# Mutating a nanobody against a bacterial cupin domain

The target was a cupin type-2 domain-containing protein from unclassified Candidatus Rokubacteria, and the binder was a 113-residue nanobody.

Target sequence: MKWQVGQVLKSIEHRGGRVSLHFRHRDLEVMVVEVEGGSSLVDPSLWGRSSWHLVLQGQAAFHLGNTRWELLPEESVTVDSSTPYTIVNLSPERLRLLSIVRGGSPEVEGR

Starting nanobody: EVQLVESGGGVVQPGGSLRLSCVASRIGYRLYTMAWYRQTPGNQRDWLATIADSGRGYYADSVKGRFTVSRDNAKNTVYLQMNSLRPEDTALYYCRDLVNQYWGQGTLVTVSS

Predicted starting complex, target first:
Amino acid sequence: MKWQVGQVLKSIEHRGGRVSLHFRHRDLEVMVVEVEGGSSLVDPSLWGRSSWHLVLQGQAAFHLGNTRWELLPEESVTVDSSTPYTIVNLSPERLRLLSIVRGGSPEVEGR
Amino acid sequence: EVQLVESGGGVVQPGGSLRLSCVASRIGYRLYTMAWYRQTPGNQRDWLATIADSGRGYYADSVKGRFTVSRDNAKNTVYLQMNSLRPEDTALYYCRDLVNQYWGQGTLVTVSS
């Protein structure tokens, strides 16, 4: 099944960013995270779950507790389910991430 | 709760320079990735520059070449150096902690003859 750009199951607007759900199966979710230039995104709904984030466009800084990574396009970071984090757009253009999230709610993977 | 405090605003003639400073009110609160914004009445706040924890600066096209963001980690302070100021730079200037999403109170910059 083909999914076109802009086809999303759900989107959540935040000040300075947006999280768009593209695919969901059980506890696996695939999202696109967008952060406007000069802004940051905090979405607590992501913190209860393990995630992987790949930079598609722009430059990001991930702040995970006392750990900080700056990411260029095609670089990625893994965040475990116990770590709160903030996503910062370091670039003037819109930051776009492909984010894969697993665990937490509303549906638990298998058994 | 943390308060961010800007200083260094004032009245300056076109072509002049100002340096703004931003500090945290709480002792021991470390400034990480920080941004500068400005706002004119009736408009949204506009992003100007970001300084990463690494010290690298990023700029909006409107201020690139005229504004420089920097930091002094020993003083836990972030700066915005503004050169070649124009009347359209007149605004309330804010620093923002992009990690914890706190805003400062703002410092007024007026560029006029």

Residues are numbered sequentially along each chain, not by an antibody scheme. Nothing was tested at the bench: all structures and effects on binding were computed.

## The site

The site lay mostly on the target's strands, where G38, S39, S40, T86 and V88 met a charged patch formed by R68 and E70, with H63 nearby. Target V42, L90 and P92 offered further nonpolar surface.

In the starting model, the binder's CDR3 made backbone hydrogen bonds from L98 to target S40 and from V99 to target T86. CDR1 and CDR2 reached target H63, R68, E70 and L90, while framework Y37 and W47 lay against target G38. Each mutant was built from, and compared with, the best design so far, called the current lead.

## Y32D and Y58Q

The model suggested that Y32D with Y58Q may render the binder less potent than the current lead. Binder Y32, in CDR1, had packed against target R68 and hydrogen-bonded to it, and Y58, in CDR2, had rested on target L90. The mutant could not be placed reliably. Although aspartate complements arginine in charge, losing both aromatic rings may have cost more. The starting design remained the lead.

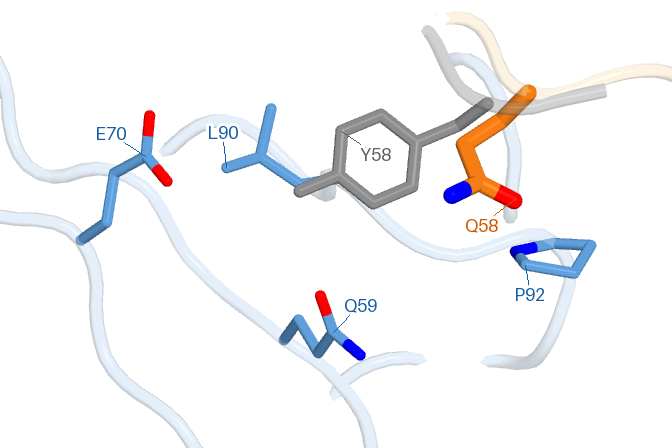
Binder Y58Q near target E70, L90 and P92, with the old side chain gray, the new one orange and target residues blue. In every panel, a dashed line is a polar contact in that particular model; the text follows the consensus of the predictions, so the two can differ.

## A35N and V99D

Predicted binding under A35N and V99D was greatly impaired, and the pair was dropped. Binder A35, in CDR1, had only grazed target G38, whereas V99 had packed on target H63. No dependable complex emerged. Burying a charge in place of valine would be costly, though asparagine might also have crowded position 35.

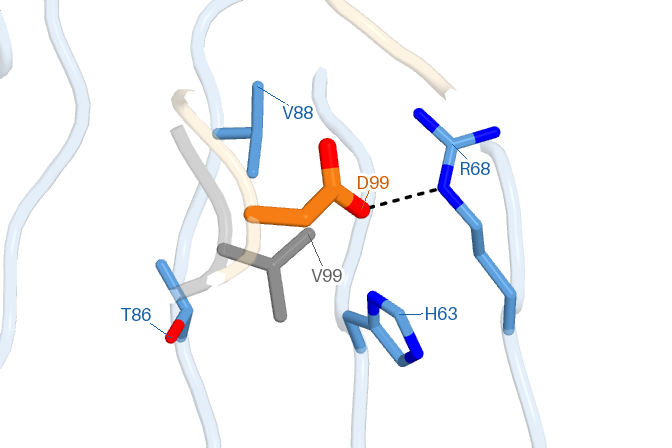
Binder V99D with target H63, T86 and V88.

## T33N and L98Q

As far as predicted binding went, T33N with L98Q was highly detrimental. Binder T33, in CDR1, had hydrogen-bonded to target H63, and L98 had covered target G38, S39 and V88. The mutant's position was uncertain. Glutamine probably suited that snug surface poorly, since its amide needs polar partners, but T33N could have contributed. Neither mutation was kept.

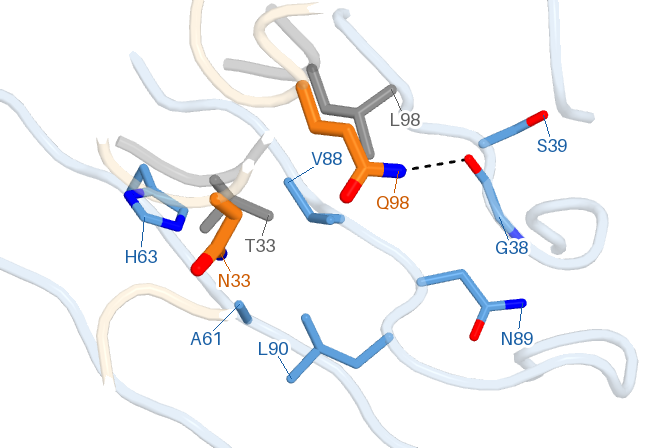
Binder L98Q and T33N with target G38, S39, H63 and V88.

## R30Y and S54G

R30Y with S54G was predicted to leave the binder about as potent as the current lead, which stayed in place. In CDR1, binder R30 had sat near the like charge of target R68, and tyrosine made no lasting contact. In CDR2, binder S54 had hydrogen-bonded to target E70, while glycine merely brushed target R68. Relief of repulsion may have offset the lost bond, or neither mattered much.

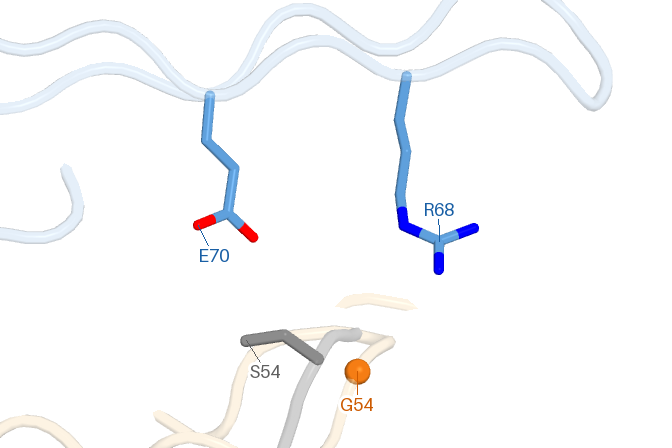
Binder S54G beside target R68 and E70.

## Y59E and L98A

Modelled binding under Y59E and L98A was severely impaired, so both were discarded. Binder Y59, in CDR2, had scarcely reached target P92, whereas L98 had been well packed. With no credible arrangement to inspect, one plausible explanation was that alanine left a hollow over target V88. The added charge at binder position 59 was not tested separately.

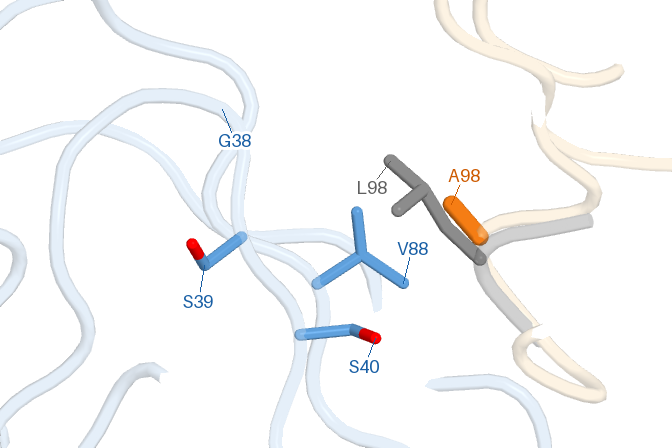
Binder L98A with target G38, S39, S40 and V88.

## Y58D and Y59F

For predicted binding, Y58D with Y59F was roughly neutral, and the lead was unchanged. Binder position 58 exchanged packing on target L90 for packing on target P92. Binder F59 skimmed that proline as tyrosine had, and binder T33 gained contact with target V88. In this setting, a ring at position 58 appeared dispensable.

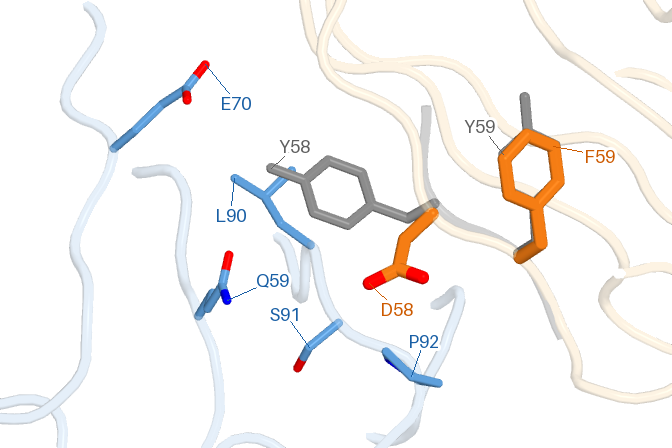
Binder Y58D and Y59F near target L90, S91 and P92.

## A52N and Y59N

A52N with Y59N was expected to render the binder far less potent and was set aside. Binder A52, in CDR2, had lightly touched target E70 and L90, and Y59 had been similarly marginal. The mutant had no trustworthy placement, which such faint contacts did not readily explain. A polar group at 52 or loss of the ring at 59 may have unsettled CDR2.

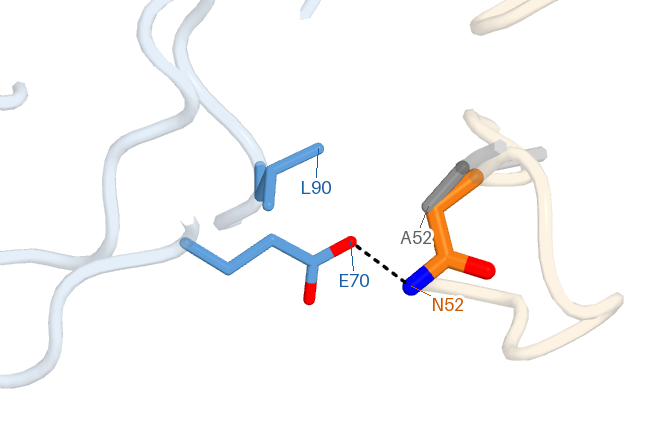
Binder A52N beside target E70 and L90.

## Y32R and Q101F

Computed binding under Y32R and Q101F was sharply impaired, and the lead stood. Binder Q101, in CDR3, had hydrogen-bonded to the side chain and backbone of target S40 and packed on target V42. Phenylalanine cannot make those bonds, while arginine at binder position 32 would face a like charge in target R68. Either could explain why the model found no convincing complex.

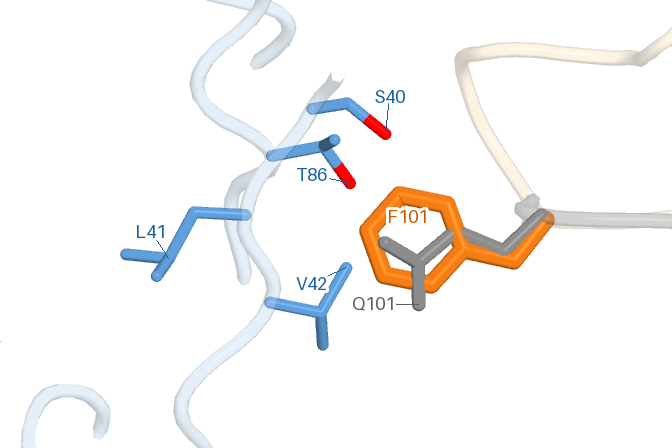
Binder Q101F, laid onto the earlier design's pose, with target S40, V42 and T86.

## Y58S and L98F

In terms of predicted binding, Y58S with L98F was strongly detrimental and was not retained. The mutant did not settle reliably on the target. Because binder position 58 had already given up its ring and its packing on target L90 without evident cost, suspicion fell more on L98F. Phenylalanine is nonpolar but may have been too broad for the space over target G38, S39 and V88.

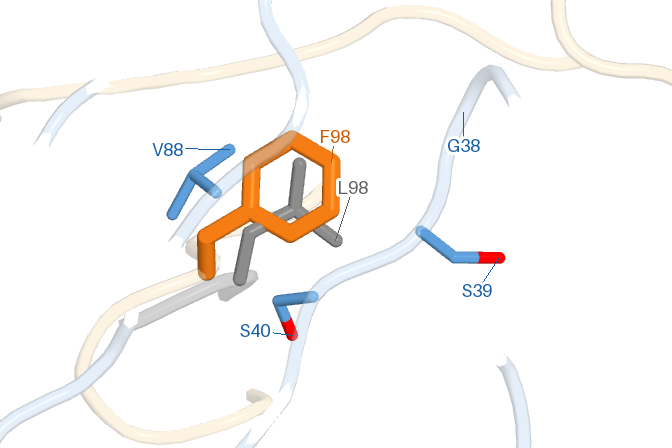
Binder L98F against target G38, S39, S40 and V88.

## Y32W and A52P

Y32W with A52P was predicted to render the binder more potent, and this mutant became the current lead. Binder W32 left target R68 to pack on target H63, N66 and T67, while binder P52 packed on R68, where alanine had only grazed target E70 and L90.

Other binder residues adjusted. Y58 gained a hydrogen bond to target E70, R96 gained one to target S39, and W47 reached target S91. D53 lost its packing on target R68 but kept its salt bridge, and S54 lost its bond to target E70. The broader ring and the nonpolar proline may both have improved the fit, but their effects could not be separated.

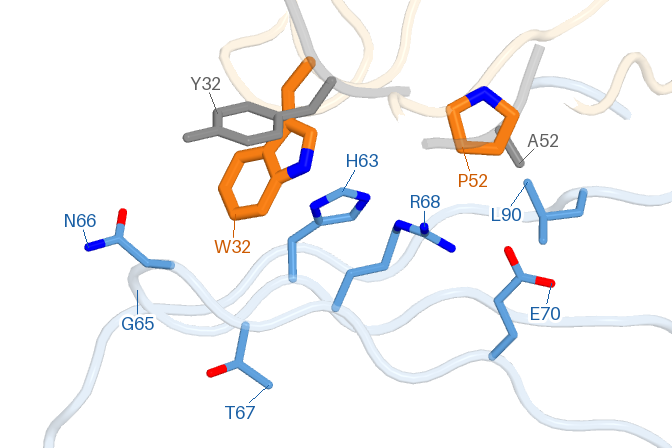
Binder Y32W and A52P with target H63, N66, T67 and R68.

## P52L and R96G

Predicted binding under P52L and R96G was improved, and both were carried into the new lead. Binder L52 packed on target E70 as well as R68, and binder R56, in CDR2, formed a salt bridge with E70. In CDR3, glycine at 96 gave up the hydrogen bond to target S39 and made no stable contact. Charged side chains have nonpolar stems, and leucine plausibly covered these while leaving the tips free to pair. Removing the bulky arginine may also have helped.

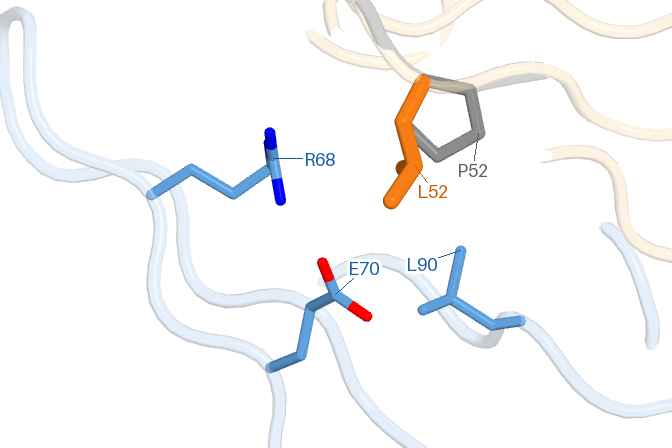
Binder P52L with target R68, E70 and L90.

## D53Y and V99N

As far as modelled binding went, D53Y with V99N was very detrimental, and neither was adopted. Tyrosine removed the charge that had paired binder D53 with target R68. Asparagine, like aspartate earlier, put a polar group where binder V99 had packed on target H63. Both were plausible causes, and the mutant's uncertain placement could not distinguish them.

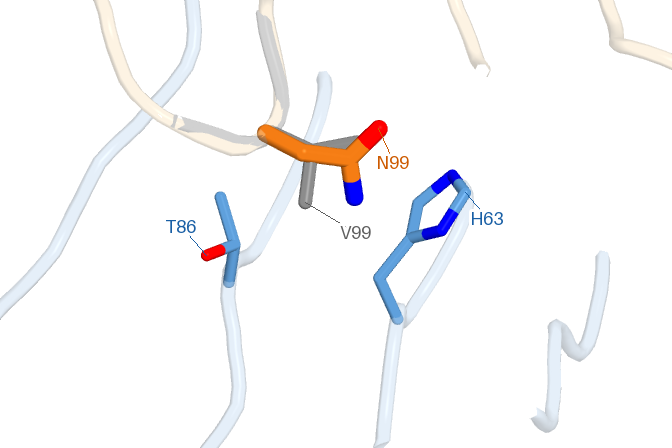
Binder V99N, laid onto the earlier design's pose, with target H63 and T86.

## S54H and R56K

The calculation indicated that S54H with R56K may render the binder much less potent, so the lead was retained. Binder S54 had only brushed target R68, while R56 had paired with target E70. No reliable complex was obtained. Lysine keeps the charge but lacks arginine's reach and flat, hydrogen-bonding head. Histidine may also have crowded a position that had accepted serine and glycine.

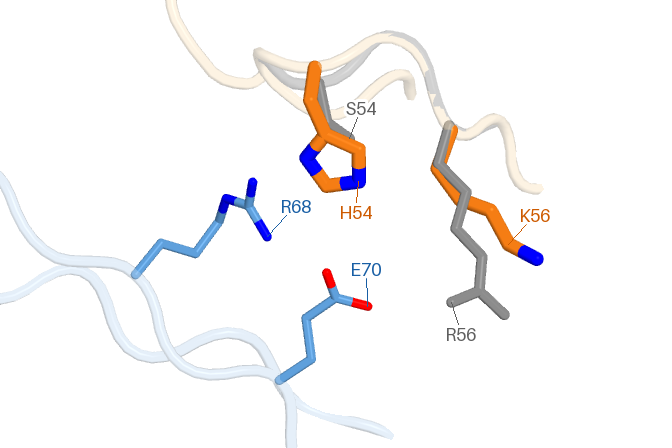
Binder R56K and S54H, laid onto the earlier design's pose, near target R68 and E70.

## L52Q and Y58F

Computed binding under L52Q and Y58F was heavily impaired, and the pair was rejected. Binder Q52 hydrogen-bonded to target E70 and packed on target L90, but lost leucine's packing on target R68 and E70. Binder F58 still rested on L90 but lacked the hydroxyl that had bonded to E70, and binder W47 lost contact with target S91. The new hydrogen bond apparently did not repay these losses.

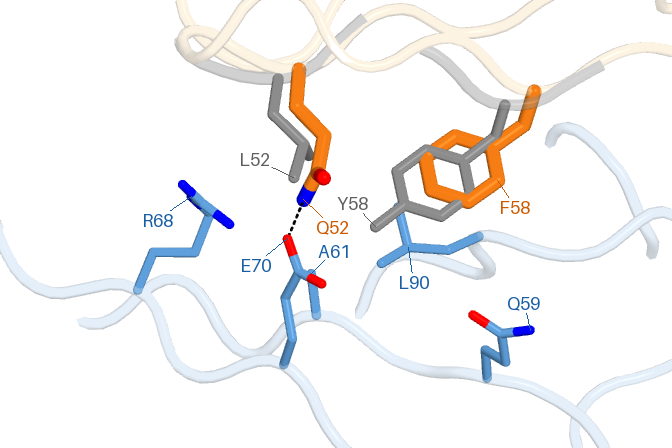
Binder L52Q and Y58F with target R68, E70 and L90.

## D53A and L98I

For predicted binding, D53A with L98I was markedly detrimental, leaving the lead as it was. Alanine could not maintain the salt bridge from binder position 53 to target R68. Isoleucine branches closer to the backbone than leucine, which may have disturbed the fit of binder position 98 against target S39, S40 and V88. The mutant could not be positioned with confidence, so both explanations remained inferences.

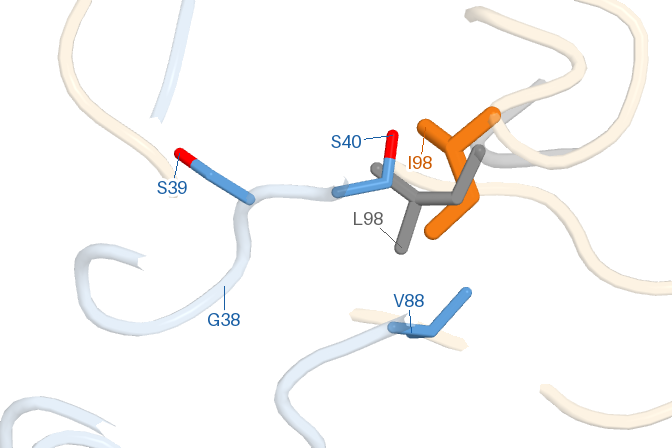
Binder L98I with target S39, S40 and V88.

## T33V and L52A

T33V with L52A was expected to render the binder less potent and was not kept. Binder V33 packed on target H63 and V88 but lacked threonine's hydrogen bond to H63. Binder A52 again only grazed target E70 and L90. Binder R56 and Y58 lost their bonds to E70, W47 lost target S91, and R30 returned near target R68. New packing by binder W32 on target R68 and L98 on target G38 seemingly did not compensate. Leucine at 52 may thus have helped organize its neighbors, though T33V could share the blame.

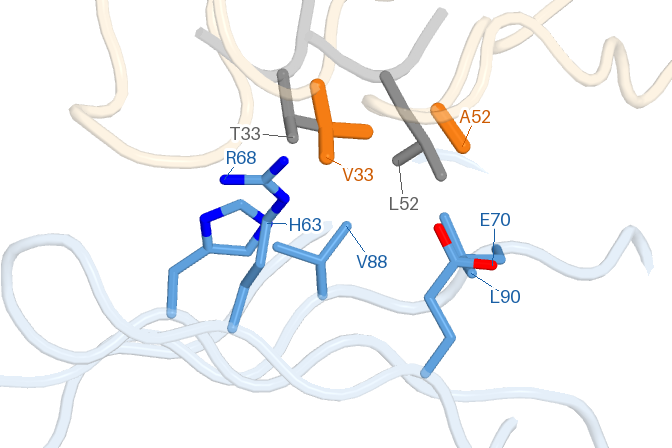
Binder T33V and L52A with target H63, R68, E70 and V88.

## The final design and what the target wants

The best design came from the P52L and R96G mutant and differed from the start by Y32W, A52L and R96G. It was predicted to bind far better than the starting nanobody, with moderate confidence in the interface.

Final nanobody: EVQLVESGGGVVQPGGSLRLSCVASRIGYRLWTMAWYRQTPGNQRDWLATILDSGRGYYADSVKGRFTVSRDNAKNTVYLQMNSLRPEDTALYYCGDLVNQYWGQGTLVTVSS

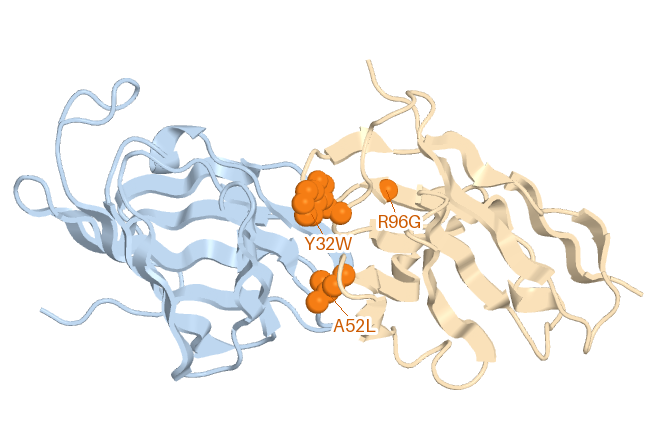
The whole final complex, with the target pale blue, the binder pale orange and side chains that differ from the start as orange spheres.

The predictions favored a CDR3 held by backbone hydrogen bonds and closely fitting side chains: binder L98 against target S39, S40 and V88, binder V99 on target H63, and binder Q101 bonding to target S40. Binder T33 added a hydrogen bond to target H63, while framework Y37 bonded to the backbone of target G38 and W47 covered target G38, S91 and P92.

At the charged patch, the predictions favored nonpolar packing surrounded by complementary partners. Binder L52 lay on target R68 and E70, binder D53 paired with R68, and binder R56 and Y58 engaged E70. Tryptophan at binder position 32 and glycine at 96 accompanied the gains, although neither was among the main final contacts.

The predictions disfavored replacing binder L98, even with isoleucine, placing polar side chains at 52 or 99, putting a charge at 32, and losing D53, R56 or Q101. Because mutations always came in pairs, these preferences were inferred from recurring patterns and contacts, and no single mutation's effect was isolated.